User: The target is RNA polymerase subunit sigma-70 from Bacteroidota, possibly a single domain: MLSSEDLQLIDGCKSGKRQFQNLLYQRYFRRMFAVCLRYSNNQVEAEDILQEAFVKVFRSISSYTGNGSFEGWIKRIMINTSLTQYQKNKKMGISVDLEIVEPYLSDVDEKADQTGVATSLSADQLNGLIQKLPEGYKHVFSMYALDGFTHQEIADSLGININTSKSQLSKARRYLQKEIEKLTENTR

The starting minibinder is: SKERRREILFRLLYQANKKEAEVLAKLIAKDGLSEEEREKLKEEHDMVNNFIAILPVIYDPKFL

Predicted starting complex, target first:
Amino acid sequence: MLSSEDLQLIDGCKSGKRQFQNLLYQRYFRRMFAVCLRYSNNQVEAEDILQEAFVKVFRSISSYTGNGSFEGWIKRIMINTSLTQYQKNKKMGISVDLEIVEPYLSDVDEKADQTGVATSLSADQLNGLIQKLPEGYKHVFSMYALDGFTHQEIADSLGININTSKSQLSKARRYLQKEIEKLTENTR
Amino acid sequence: SKERRREILFRLLYQANKKEAEVLAKLIAKDGLSEEEREKLKEEHDMVNNFIAILPVIYDPKFL
């Protein structure tokens, strides 16, 4: 929802006034950093993506027509900037092959810990589990579950086939189920 | 069974986070918050809403 204050802020940014650009940044940066972090390997990378993406926001704000939410429009730029960086890393050979990552996840043993059981899990804990996913699984899961991408769109964006996208979602799902069960059994 | 335990856990987590989102919405609407305090609460509210959105994807077989 846009207040009259928000509309004035947007108009000031469209005029290129740095004071309004700083105010816009301060209003949205926390939530947009969380978005960038979903698609990055670490906090430093997320900070770099956030800065690049806000430059794009300010260069593109004159094209915001008022259709759809302004926060949604900013979020789209954050996601697109993050995916562009992912594609660059992949072309430079920085990315790990998703099929290679699968054996890494198979080491979780079901060791009985029958002394502590808990049934609660905070949003912070779940976010932490998602951040621990291997990069490919994390991207597929975040795009599908949080950002509304279809498997075809994910495949196109990440340069993988549609069956790989489905497989990676299934693996992310099983990883998260197992980790959530550990946390809810052991938090006393 | 293990499937029933997962179903119960899913339902408990889902309802708990729905309730937390309601509480956060009320806190965000209070008068007298600084802009920084309000934005921090909105960040927490977004995280809880994300949790609510992804639980079915994790636990409901129809999303695979």

Where do they meet?

Reply: The binder's second helix lays Phe51, Ile54, Val57 and Ile58 along a hydrophobic target surface that includes Leu126, Phe141, Ala145 and Leu146, while its glutamates meet target Arg27 and Arg31. The first helix reaches target Leu121, Glu181 and Thr184. All structures and binding effects here are predictions, not measurements.

User: In the first trial, is N50Q/Y59K/D60G predicted to strengthen or weaken binding?

Reply: To weaken it, so the starting design remains the baseline. Originally, second-helix Asn50 rests on target Leu146 and Tyr59 on target Gln177 and Ile180, while loop residue Asp60 grazes target Arg173. The variant has no reliable placement. Losing the aromatic ring may matter, but no mutation is isolated.

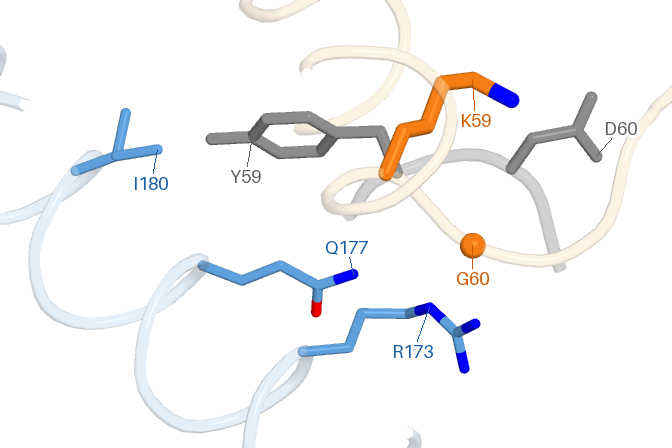
Y59K and D60G near target Arg173, Gln177 and Ile180, with old side chains gray, new ones orange and target residues blue. Here and below, any dashes link polar atoms that lie close in one sampled model; the text follows the consensus of the predictions, so the two can differ.

User: What's L12S/E43A likely to do to binding?

Reply: Likely enhance it, and both mutations carry forward. In the first helix, Leu12 has no lasting contact, whereas serine's hydroxyl hydrogen-bonds to target Thr119. Second-helix position 43 only skims target Arg30 and Arg31 either way. The new bond is a plausible explanation.

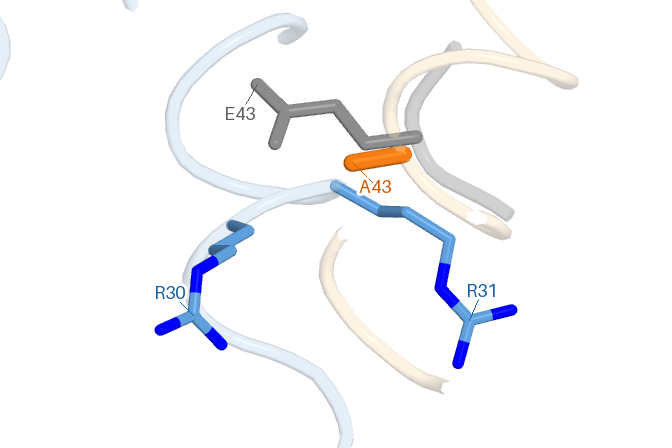
E43A beside target Arg30 and Arg31.

User: True or false: compared with the baseline, E36Q/K40Q/M47Q changes binding very little.

Reply: True, as predicted, so the baseline stays. On the second helix, Glu36 loses its salt bridge to target Arg30, and Lys40 its packing there. Position 47 trades packing against target Ala123 and Asp124 for a hydrogen bond to target Asn127, perhaps offsetting the losses.

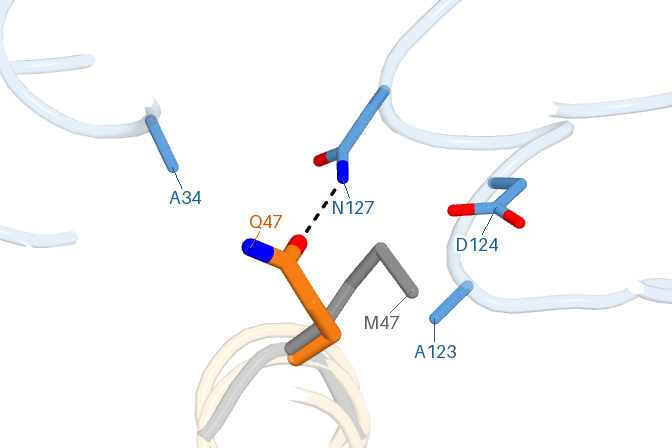
M47Q near target Ala123, Asp124 and Asn127.

User: Can E39Q/N50D/F63L be regarded as beneficial for engaging the target?

Reply: Yes, it is predicted to help and becomes the baseline. Binder Gln39 stays against target Arg27 but loses glutamate's salt bridge to target Arg31. Binder Asp50 still touches target Leu146, and its negative charge now pairs with target Arg38. In the tail, Leu63 largely gives up phenylalanine's contact with target Tyr144. No single mutation can take the credit.

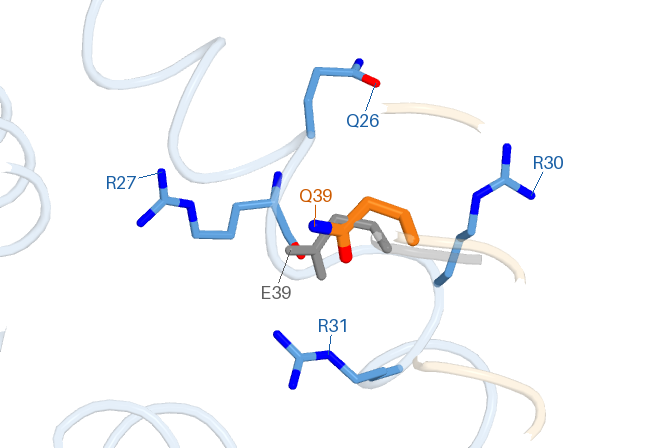
E39Q beside target Arg27, Arg30 and Arg31.

User: Is L9Q/Q39D/P61D predicted to strengthen or weaken binding?

Reply: To weaken it greatly. First-helix position 9 swaps packing against target Thr184 for a hydrogen bond. Binder position 39 still meets target Arg27, loop position 61 loses a faint contact with target Arg173, and binder Tyr59 leaves target Gln177. Losing leucine's hydrophobic surface or proline's rigidity could be responsible.

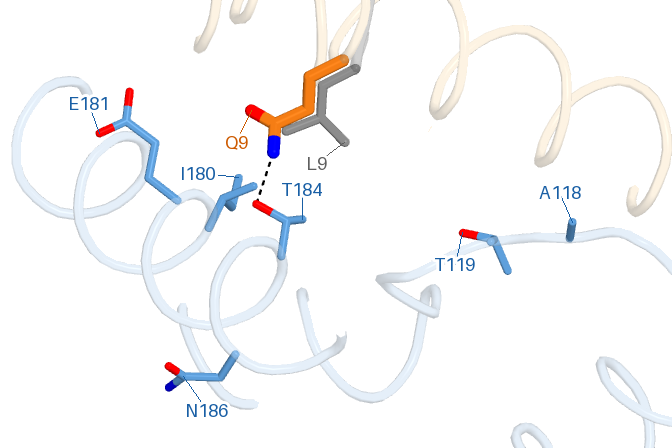
L9Q near target Ile180, Glu181 and Thr184.

User: What's R6K/Q39M/I58Q likely to do?

Reply: Likely diminish binding sharply, leaving no dependable model of the complex. In the baseline, first-helix Arg6 pairs with target Glu181, binder Gln39 meets target Arg27, and binder Ile58 nestles against target Phe141, Leu176 and Gln177. A polar amide probably suits that largely nonpolar patch poorly, though the other mutations may contribute.

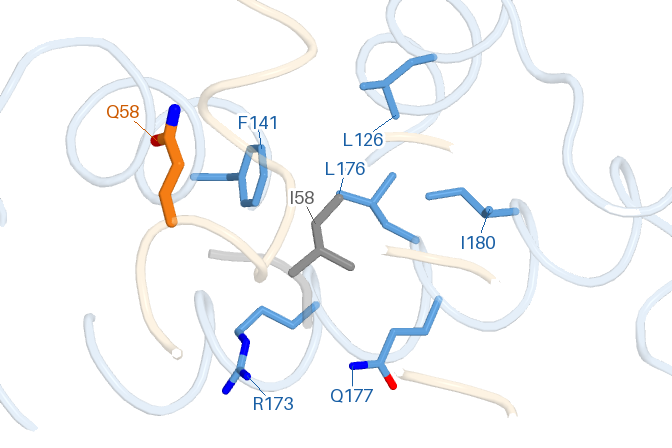
I58Q laid onto the earlier design's pose, near target Phe141, Leu176 and Gln177.

User: True or false: F51W/A53V makes little difference to binding.

Reply: True in the prediction, and neither is kept. Binder Trp51 retains target Ala123 and Leu126, exchanges target Leu121 and Ser122 for Asn127 and Ile130, and hydrogen-bonds to Asn127 and the Ala123 backbone. Nearby Val53 remains peripheral. Binder Met47 gains target Asn127, but binder Ile54 loses target Leu126, so the larger ring may merely redistribute packing.

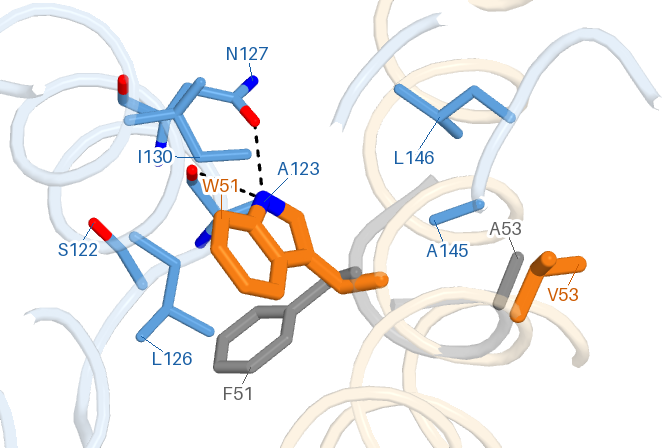
F51W and A53V with target Ala123, Leu126, Asn127 and Ala145.

User: Can L9W/A43I/A53M be considered beneficial?

Reply: No, it is predicted to be detrimental. The larger side chains add packing: Trp9 with target Leu121, Ile43 with target Arg30 and Arg31, and Met53 with target Leu146. However, binder Glu36 and Lys40 both lose their hold on Arg30. The added bulk may disturb the fit.

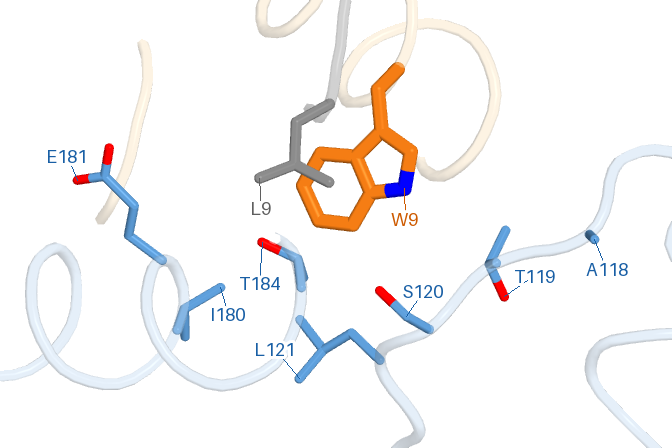
L9W near target Leu121, Ile180 and Thr184.

User: Should D50N/A53V strengthen or weaken binding?

Reply: Neither; predicted binding stays about the same, and the baseline stands. Binder Asn50 keeps target Leu146 but loses the salt bridge to target Arg38, while binder Val53 only brushes target Ala145. That bridge therefore seems dispensable, and may not explain the earlier gain.

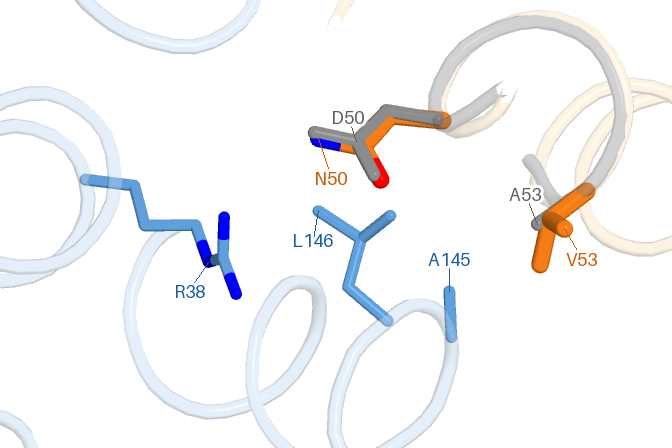
D50N and A53V with target Arg38, Ala145 and Leu146.

User: What's the likely effect of R5D/E36L?

Reply: Binding is expected to diminish. First-helix position 5 has no stable contact either way, and binder Leu36 cannot keep the salt bridge to target Arg30. Yet the trial containing E36Q loses that bridge without net harm, so contacts alone don't explain this.

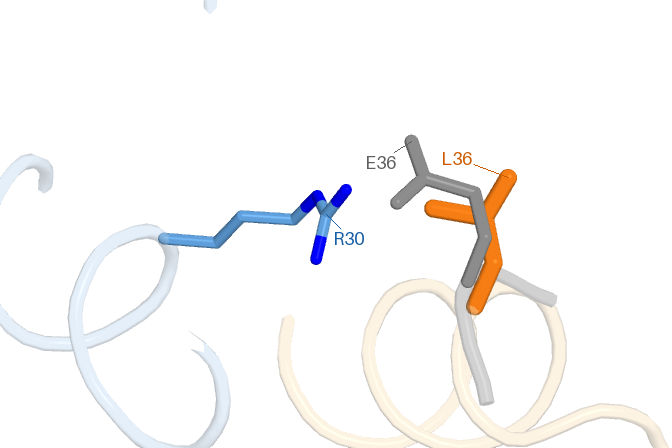
E36L beside target Arg30.

User: True or false: K40G/A53I/P61Q changes binding very little.

Reply: False; predicted binding deteriorates severely, and the binder cannot be placed with confidence. Beforehand, its Lys40 lies against target Arg30, while its Ala53 and Pro61 make only glancing contacts. Glycine might destabilize the helix, isoleucine might crowd the interface, or removing proline might loosen the loop.

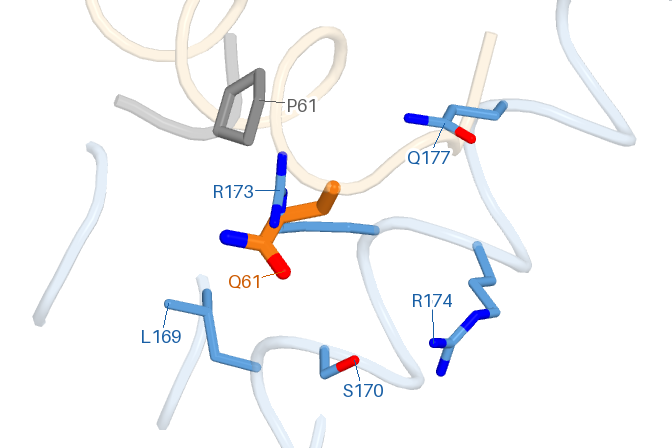
P61Q laid onto the earlier design's pose, near target Ser170, Arg173 and Gln177.

User: Can A16L/F51A/L64Q be regarded as beneficial?

Reply: Yes, modelled binding improves, making this the baseline. First-helix Leu16 reaches target Ser120 and terminal Gln64 forms a backbone hydrogen bond with target Ser170, both from previously unengaged positions. Binder Ala51 keeps only target Ala123, yet binder Leu9, Ile54 and Leu55 gain target Ile180, Ile130 and Leu126, respectively. Removing the ring may let the helices settle closer, although F51A is not tested alone.

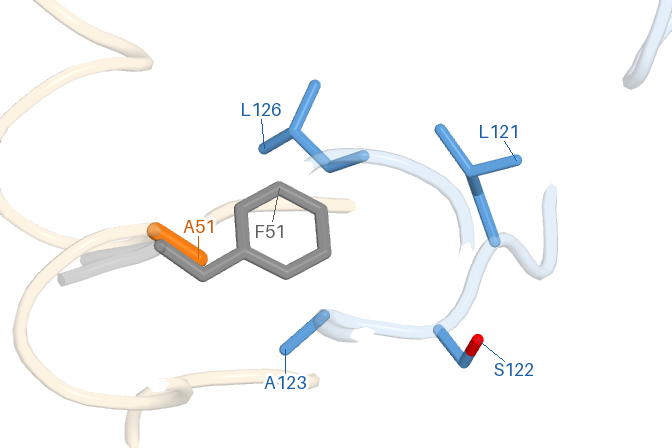
F51A with target Leu121, Ser122, Ala123 and Leu126.

User: Is D31E/K40R predicted to strengthen or weaken binding?

Reply: Neither, so the baseline is unchanged. Both mutations preserve charge. Binder loop position 31 stays out of contact, and binder Arg40 loses lysine's packing against target Arg30 while remaining near that like charge. This packing appears to matter little.

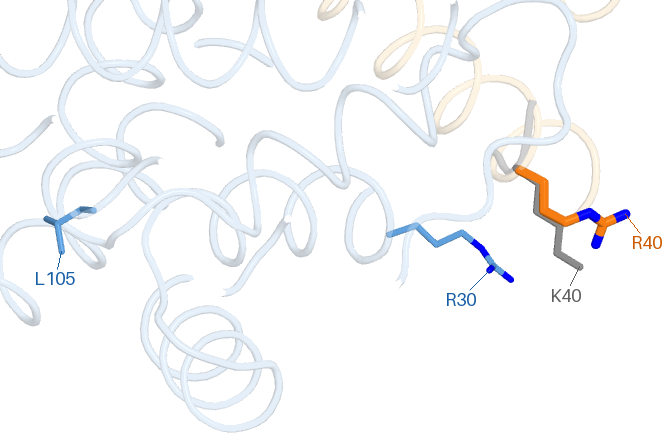
K40R near target Arg30 and Leu105.

User: What's R5K/Q15A likely to do to binding?

Reply: Diminish it greatly, by prediction. On the first helix, position 5 moves from near target Arg188 to graze target Glu181, and previously unengaged position 15 brushes target Ser120. The binder shifts: its Ser12 and Leu16 gain target Leu121 and Ala123, but its Arg6 loses the Glu181 salt bridge and its Leu9 leaves target Ile180 and Thr184. Those losses may explain the decline, though the cause of the shift is unclear.

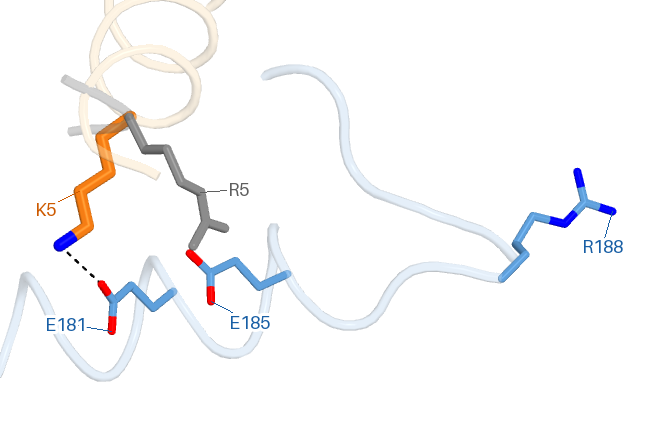
R5K near target Glu181, Glu185 and Arg188.

User: True or false: M47S/I54G leaves binding much as it is.

Reply: False; computed binding deteriorates drastically. Binder Met47 normally covers target Ala123 and Asp124, and binder Ile54 spans target Leu126, Ile130, Phe141, Ala145 and Leu146. Neither small replacement holds a contact, and the binder sits differently, probably because the hydrophobic center of its interface is gone.

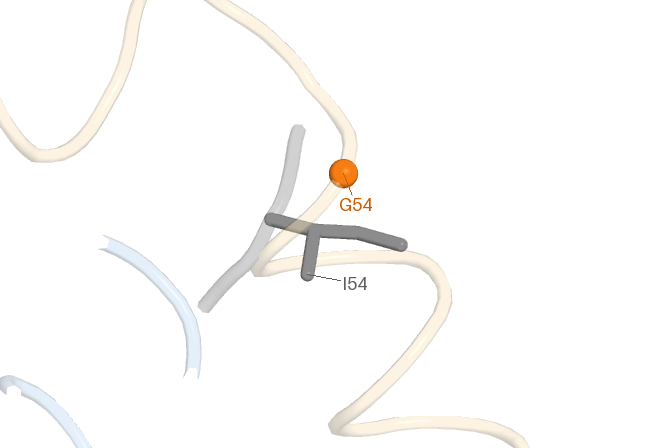
I54G with the old binder laid onto the new pose, and no target residue close enough to draw.

User: Which design is best overall?

Reply: The one combining L12S/E43A, E39Q/N50D/F63L and A16L/F51A/L64Q. It is predicted to bind far better than the start, with a confidently modelled interface.

Its sequence is: SKERRREILFRSLYQLNKKEAEVLAKLIAKDGLSEEERQKLKAEHDMVNDAIAILPVIYDPKLQ

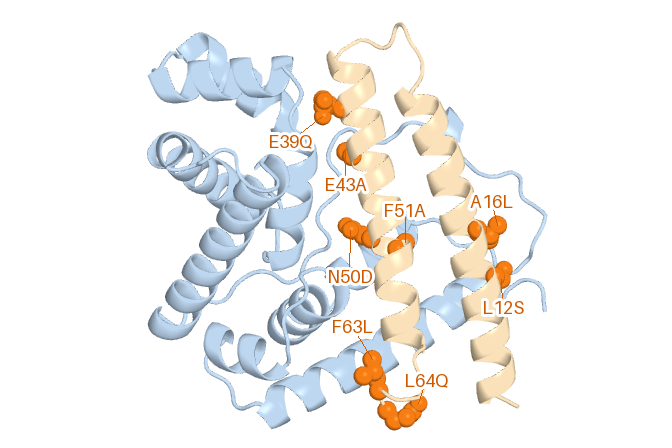
The whole final complex, with the target pale blue, the binder pale orange and side chains that differ from the start as orange spheres.

User: What does this target want from a binder?

Reply: The predictions favor hydrophobic side chains at binder positions 54, 55, 57 and 58, covering the target surface around Leu126, Phe141 and Ala145, with binder Tyr59 against target Ile180. On the first helix, they favor positive Arg6 opposite target Glu181 and leucines at 9, 13 and 16. Binder position 51 can be small, and the tail offers backbone hydrogen bonds to target Ser170 and Arg173. Acidic binder residues 35, 36, 46 and 50 complement the target's arginines, though not every salt bridge seems necessary.

The predictions disfavor variants with polar replacements at binder positions 9, 58 or 59, glycine in the second helix, or loss of binder Pro61, and extra bulk brings no dependable gain. Because the mutations come in groups, each of these preferences remains an inference.